# Designing a minibinder against the hydrolase RBBP9

Target, RBBP9: MDMEEVKVVIVPGNGAGNVEAANWYGWLHYKLKENNVKSILRNMPDPITARESVWLPFMQDELGCDENTIIVGHSSGAEAAMRYTETHKVKGIVLVSACVTDLGDANERASGYYNRLWQWDSIRANTGFIAQYGSTDDPFIPWLEQKEVADQLNSNLFKFEDKGHFMNTAFPELLAFLKSVL

Starting binder: MSFDEEIEKELKRLERKIKQIKFVVKNDGMPEDNKVQYIEAIIIKIENVLEEIEDIIEEEKKKQ

Computed backbone of the complex, before any changes:
């Protein structure tokens, strides 16, 4: 009987370009590897619109998401993580700058994440834990959207007032949290 | 929703997009290549807001 290896899959936000160089994604990816944690970070297909019909199959088939996976999703990647977890078991999800609506943007509407109700109970049932990072000064995602995600999922919410959209090149708080659950 | 209310809604969206660009520009820790990529993505969303405004104007013209 094999012990299945826990892995971290980092799902970036839309528009990130080269994800290893964007925000904290590469920094976290390599810090996890330095700590002998399997970490997956890949450029996403359809990177501007981040269509659910493209991203969810990619997460399953190419990134290898499974029941031993902790998914770390940022912005659009948080919505992808939530939609994936509606129908697939995972070890945990970490949601950064999550929202529930297309915010009135045609590009976000075209993504398909926001055209139906969120299955909050299914998400909660399919993951071992839910951590969430949100900041009240996020210029992309209104706080009330982030708060609704937290309320509906009963997430372990780490609330900030000065992190904006979490676009800095390091994220030591997230690394510390991941070490605590690995 | 009235014409004025529809336009005001879109202007609020545009204001948010401008704030987003300003946030990206002011991020001292972000490499320039990342800033360019994010600003380009936000510009695409601004174009969509402008298209929505044009549609609102065209619908109002049909009433005249």
């Amino acid at each position: 009987m094999d012990m299945e290896e826990v892995k971290v899959v980092i799902v970036p936000g839309n528009g990130a370009g080269n994800v290893e160089a964007a925000n904290w994604y590469g920094w976290l990816h390599y810090k996890l590897k330095e700590n002998n944690v399997k970490s997956i970070l890949r450029n996403m297909p359809d990177p501007i619109t981040a269509r659910e019909s493209v991203w969810l199959p990619f997460m399953q088939d190419e990134l290898g998401c499974d029941e031993n996976t902790i998914i770390v999703g940022h912005s659009s990647g948080a919505e992808a993580a939530m939609r994936y977890t509606e129908t697939h078991k995972v070890k945990g999800i970490v949601l950064v700058s999550a929202c529930v609506t297309d915010l009135g943007d045609a590009n976000e509407r075209a993504s398909g994440y926001y055209n139906r109700l969120w299955q909050w109970d299914s998400i909660r049932a399919n993951t071992g834990f839910i951590a969430q990072y949100g900041s009240t000064d996020d210029p992309f995602i209104p706080w009330l959207e982030q708060k609704e995600v937290a309320d509906q999922l009963n997430s372990n919410l780490f609330k900030f007032e000065d992190k904006g959209h979490f676009m800095n090149t390091a994220f030591p708080e997230l690394l510390a949290f991941l070490k605590s659950v690995l | 929703m009235s014409f004025d209310e529809e336009i005001e809604k879109e202007l609020k969206r545009l204001e948010r997009k401008i704030k987003q660009i300003k946030f990206v520009v002011k991020n001292d820790g972000m490499p320039e290549d990342n800033k360019v990529q994010y600003i380009e993505a936000i510009i695409i969303k601004i174009e969509n807001v402008l298209e929505e405004i044009e549609d609102i104007i065209e619908e109002e013209k049909k009433k005249q």

All structures and outcomes here were computed rather than measured, and each effect comes from comparing predicted interfaces.

1. The F23M/N27Q/Y38N substitutions were predicted to reduce affinity sharply. In the starting binder, F23 on helix 1 lay against target P139, G164 and M167, and loop residue N27 hydrogen-bonded to that methionine's backbone. Y38 on helix 2 rested on target G15, A16 and M167 and hydrogen-bonded to target N23. The mutant could not be placed reliably, perhaps because both rings were gone. The starting design remained the running best.

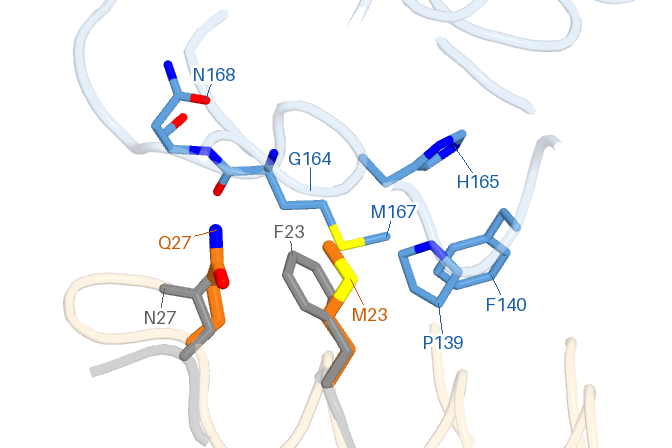
F23M and N27Q near target P139, G164 and M167, with old side chains gray, new ones orange and target residues blue. The close-ups each come from a single predicted structure, whose polar contacts are dashed; some don't hold up in repeat predictions, and the text doesn't count them.

2. The Q37K/N48E form of the binder was predicted to grip much more tightly. On helix 2, K37 lay against target G17 as the glutamine had. Binder N48 had only grazed target A106 and N107, whereas the longer glutamate hydrogen-bonded to their backbone, a plausible source of the gain. Binder R13 also formed a salt bridge with target D105. Both changes entered the running best.

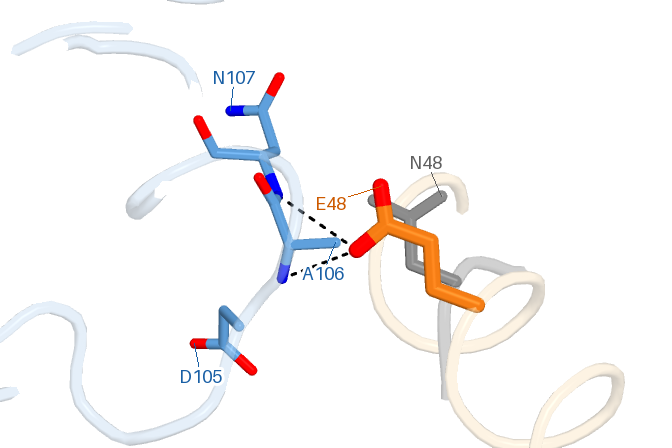
N48E beside target D105, A106 and N107.

3. What M30L/E48I did was greatly weaken predicted binding. The binder's loop residue M30 had packed against target M167, which leucine scarcely reached. Isoleucine at binder position 48 still touched target A106, but its hydrocarbon side chain could not hydrogen-bond to the backbone there. Either loss could have mattered, and neither change was kept.

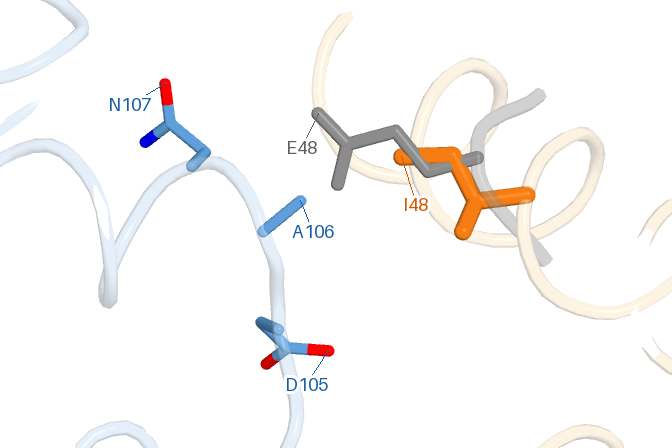
E48I beside target D105, A106 and N107.

4. The K19Y/G29D/A41L variant showed improved predicted binding. Binder Y19 on helix 1 sat against target P139 as lysine had, and D29 in the loop, like glycine, only brushed target T169. On helix 2, leucine reached target N14 where the small A41 had made little contact, so it may have filled spare room. Binder K45 also gained a salt bridge to target D105. All three changes joined the running best.

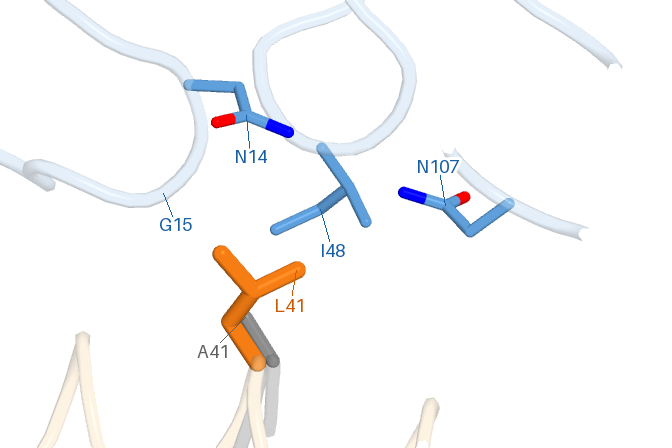
A41L among target N14, G15, I48 and N107.

5. The bottom line on Y38W/L41F/I42S was far poorer predicted binding. These helix 2 positions had provided the hydrogen bond to target N23 and packing against target N14 and F140. No dependable binding arrangement emerged, so contacts could not explain the result. Enlarging two side chains while removing a hydrophobic partner for F140 may have spoiled the fit. The mutant was dropped.

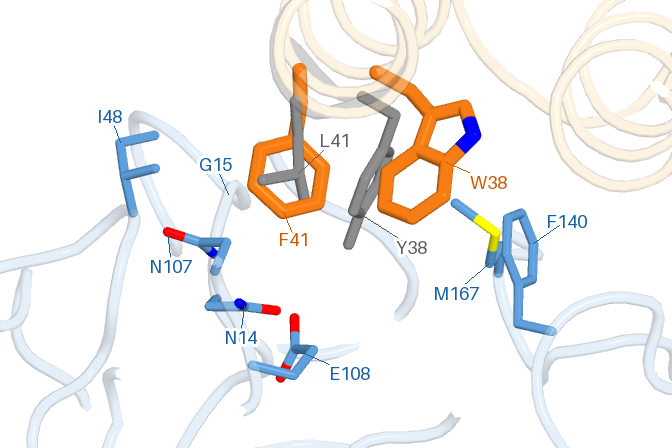
Y38W and L41F with target N14, G15, F140 and M167.

6. For R13Y/Y38R/E48Y, the prediction was a large setback. Tyrosine at position 13 on binder helix 1 hydrogen-bonded to target D105 but lacked the charge for a salt bridge. Binder R38 lay against target F140, giving up the tyrosine's contacts, including its bond to target N23. Binder Y48 touched target A106 and N107 without bonding to their backbone. With polar links lost across the interface, no single cause stood out, and the running best was unchanged.

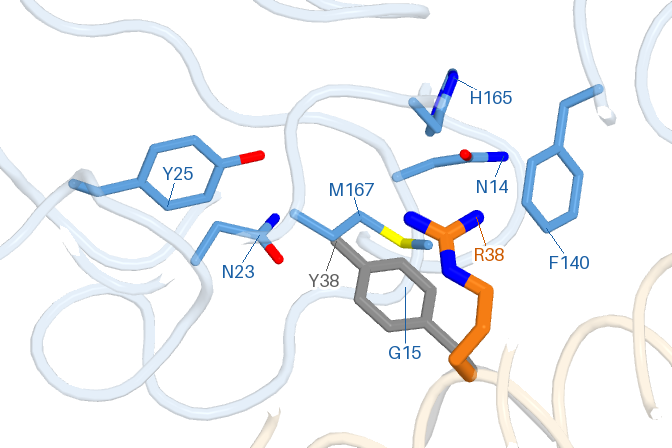
Y38R near target N23, F140 and M167.

7. The R13F/Y38E/L41I substitutions lowered predicted affinity steeply, and the binder shifted on the target. Binder F13 touched target D105 but could not pair with its charge. Of the tyrosine's partners, binder E38 kept only target M167. Binder I41, which branches closer to the backbone than leucine, lost target N14 and merely skimmed G15. None was retained.

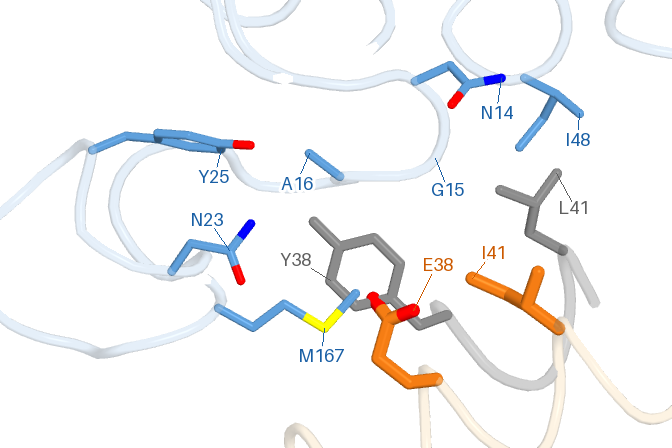
Y38E and L41I near target N14, G15, N23 and M167.

8. The K37D/E48D form was predicted to hold the target more tightly. Binder K37 had simply rested on target G17, whereas aspartate hydrogen-bonded to its backbone and packed against target A16. A short carboxylate is well suited to accepting a bond from an exposed backbone NH. Binder D48 kept contact with target A106 but lost the glutamate's hydrogen bonds, so those were evidently dispensable here. Binder Y38 traded target G15 and A16 for H165. This mutant became the running best.

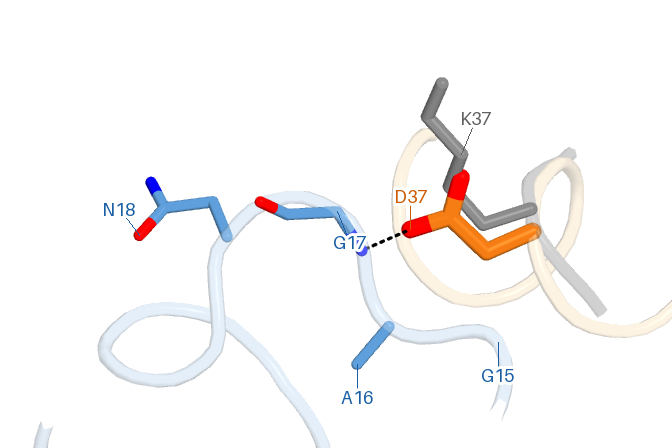
K37D beside target G15, A16, G17 and N18.

9. What R13W/D29N did was reduce predicted binding. Binder W13 lay against target G104, without arginine's bond to that backbone or its salt bridge to D105. In the running best, binder D29 had settled against target N168 and T169, hydrogen-bonding to the threonine's side chain and backbone. The similarly sized asparagine hardly touched them, hinting that the charge mattered. Both changes were discarded.

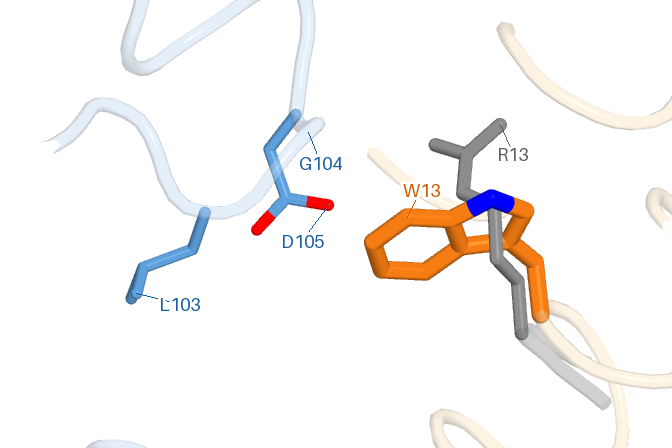
R13W beside target L103, G104 and D105.

10. The N27S/N34L/L41F variant showed weaker binding in the prediction. The shorter serine at binder position 27 lost the hydrogen bond to target N168. On helix 2, L34 packed against target A22 and N23 but could not replace asparagine's bond to the N23 backbone. Binder F41 added contact with target G15 and I48, while helix 1 lost packing against target P139 and M167. The added contact apparently did not offset the losses, and the running best stood.

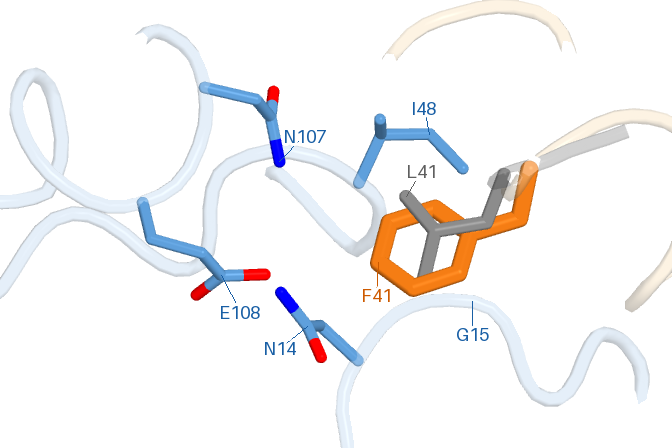
L41F among target N14, G15, I48, N107 and E108.

11. The bottom line on R13Q/Y38W was poorer predicted binding. The neutral binder Q13 bonded to the backbone of target L103 and gave up the D105 salt bridge. Binder W38 preserved the hydrogen bond to target N23 and added packing against F140, but nearby binder N34 lost its bond to the N23 backbone. The missing charge or the bulkier ring could have been responsible. Neither change was kept.

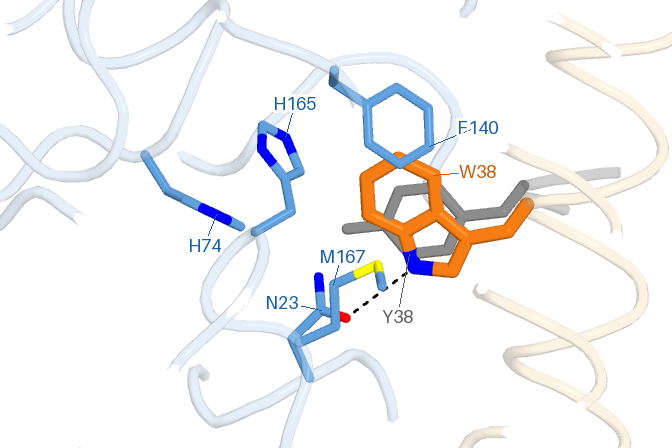
Y38W among target N23, H74, F140, H165 and M167.

12. In sum, D29Y/M30P was a predicted setback. Binder Y29 lay against target M167 and N168, abandoning aspartate's bonds to T169. Binder P30 still touched target M167, but N27 in the same loop lost its bond to target N168. The large ring or the rigid proline may have disturbed the loop, and the mutant was set aside.

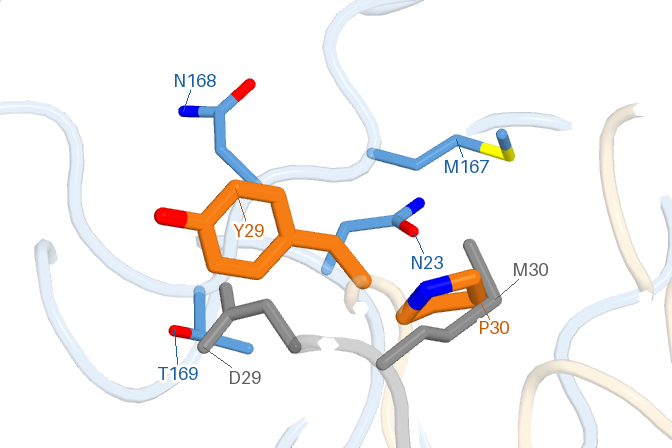
D29Y and M30P near target M167, N168 and T169.

13. The D29S/N34S/L41Y substitutions reduced predicted affinity. Binder S29 and S34 made only faint contact, losing the hydrogen bonds to target T169 and N23, respectively. Binder Y41 gained bonds to target N14 and E108 and packed more widely than leucine. Any benefit there seems to have been outweighed by the shortened side chains, so the running best stayed.

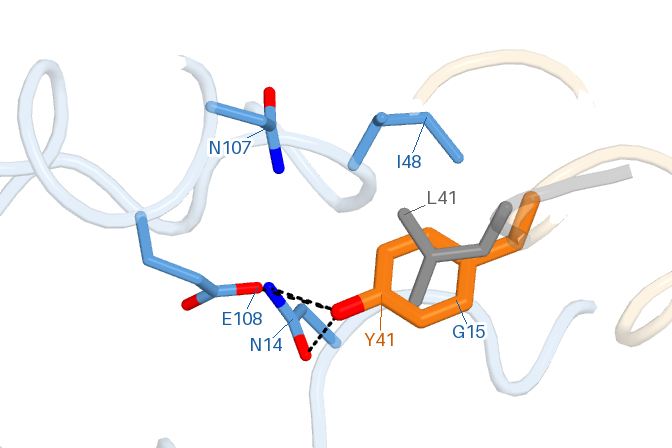
L41Y among target N14, G15, I48, N107 and E108.

14. The D29Q/N34H/D37M form was expected to grip less tightly. Binder Q29 still touched target T169, H34 lay against target A16 and A22, and M37 spread over target G15, G17 and I48. However, each lost its predecessor's hydrogen bonding to the target backbone, suggesting that packing was a poor substitute on these polar surfaces. None was carried forward.

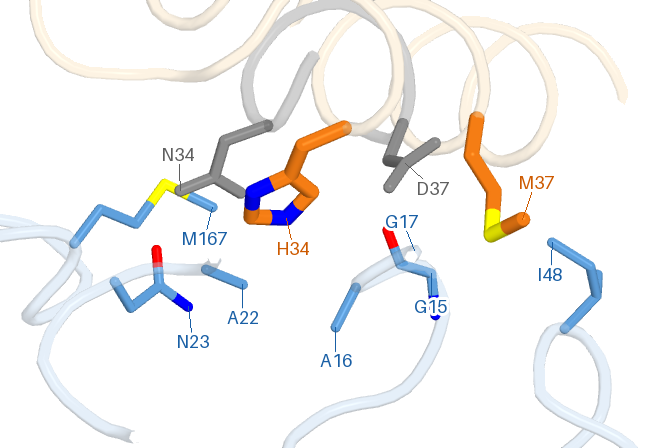
D37M and N34H near target G15, A16, G17, A22 and I48.

15. What Q20Y/D37W did was severely reduce predicted binding. Binder Q20 on helix 1 had bonded to the backbone of target P139 and packed against P139 and F140, while binder D37 had bonded to target G17. Large rings may not have fitted so close to the backbone, but no reliable complex was predicted to show this. The mutant was dropped.

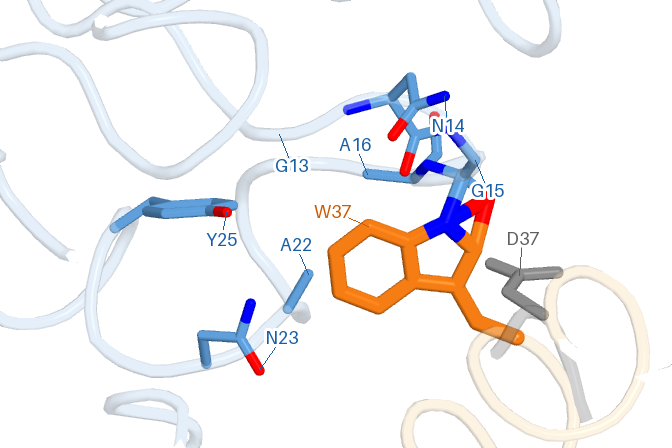
D37W near target N14, G15, A16 and A22.

16. The K17F/Y38F variant showed reduced predicted binding. Phenylalanine at position 17 on binder helix 1 replaced a salt bridge to target D105 with simple contact. Binder F38 packed against target F140 and M167 but, lacking the hydroxyl, lost the bond to target N23. Each change removed a polar link, and the running best was retained.

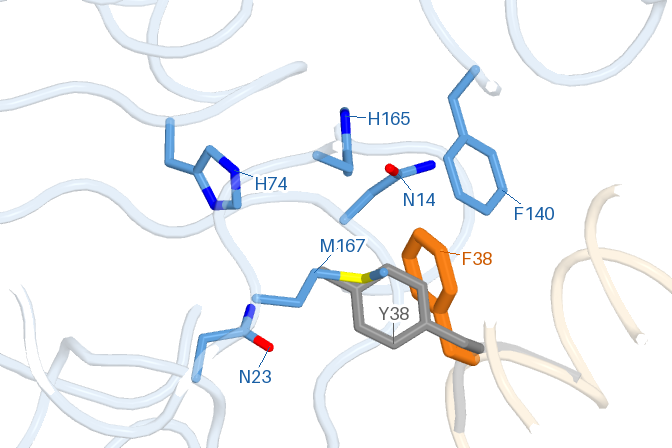
Y38F among target N23, F140, H165 and M167.

17. The bottom line on Q20E/N34T was weaker predicted binding. Binder E20 kept contact with target F140 but lost P139, probably because a charged carboxylate, unlike an amide, cannot donate a hydrogen bond to proline's backbone carbonyl. Binder T34 still touched target A22 but no longer bonded to the N23 backbone. Neither change was adopted.

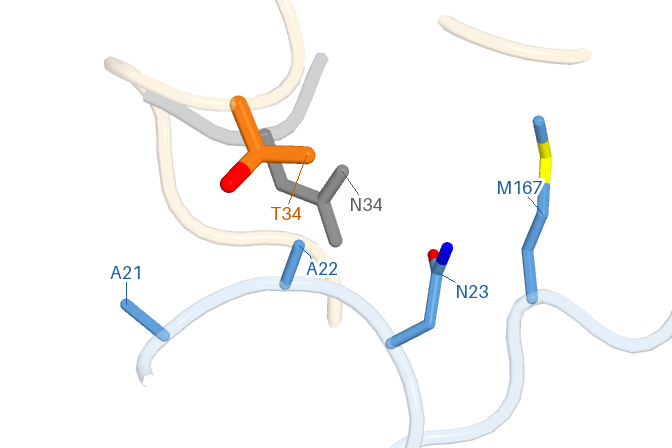
N34T beside target A21, A22, N23 and M167.

The best design overall was mutant 8, which differed from the start by K19Y/G29D/Q37D/A41L/N48D. It had a confidently modelled interface and was predicted to bind far better than the starting binder.

Final binder: MSFDEEIEKELKRLERKIYQIKFVVKNDDMPEDNKVDYIELIIIKIEDVLEEIEDIIEEEKKKQ

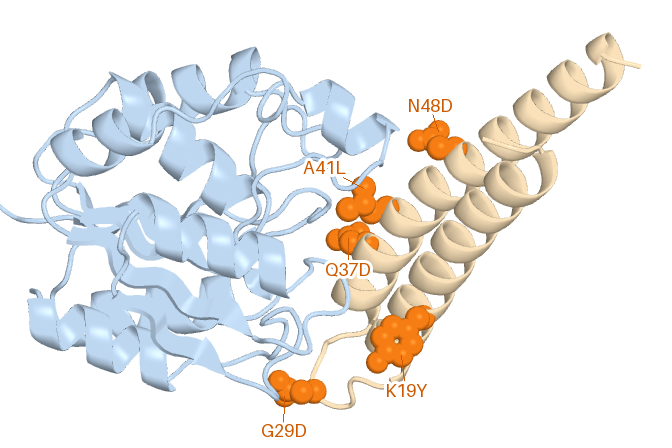
The whole final complex, with the target pale blue, the binder pale orange and side chains that differ from the start as orange spheres.

Every mutant combined changes, so the preferences at individual positions are inferences. The predictions favor positive charge facing target D105 and E108, supplied by binder R13, K17 and K45. They favor a hydrophobic center, with binder Y19, F23, V24, M30 and I42 covering target P139, F140 and M167, and a medium-sized leucine at binder position 41 against target N14. At binder position 38 they favor tyrosine, which combines ring packing with a hydrogen bond to target N23; every mutant that replaced it fared worse.

Around that center, the predictions favor compact polar side chains. These are the amides of binder Q20, N27 and N34, facing target P139, N168 and N23, and the aspartates at binder positions 29 and 37, facing target T169 and G17. An acidic residue at binder position 48, beside target A106, also featured in the better designs. The predictions argue against neutralizing binder R13 or K17, putting large rings at binder positions 20, 29 or 37, and giving up hydrogen bonds merely to gain packing.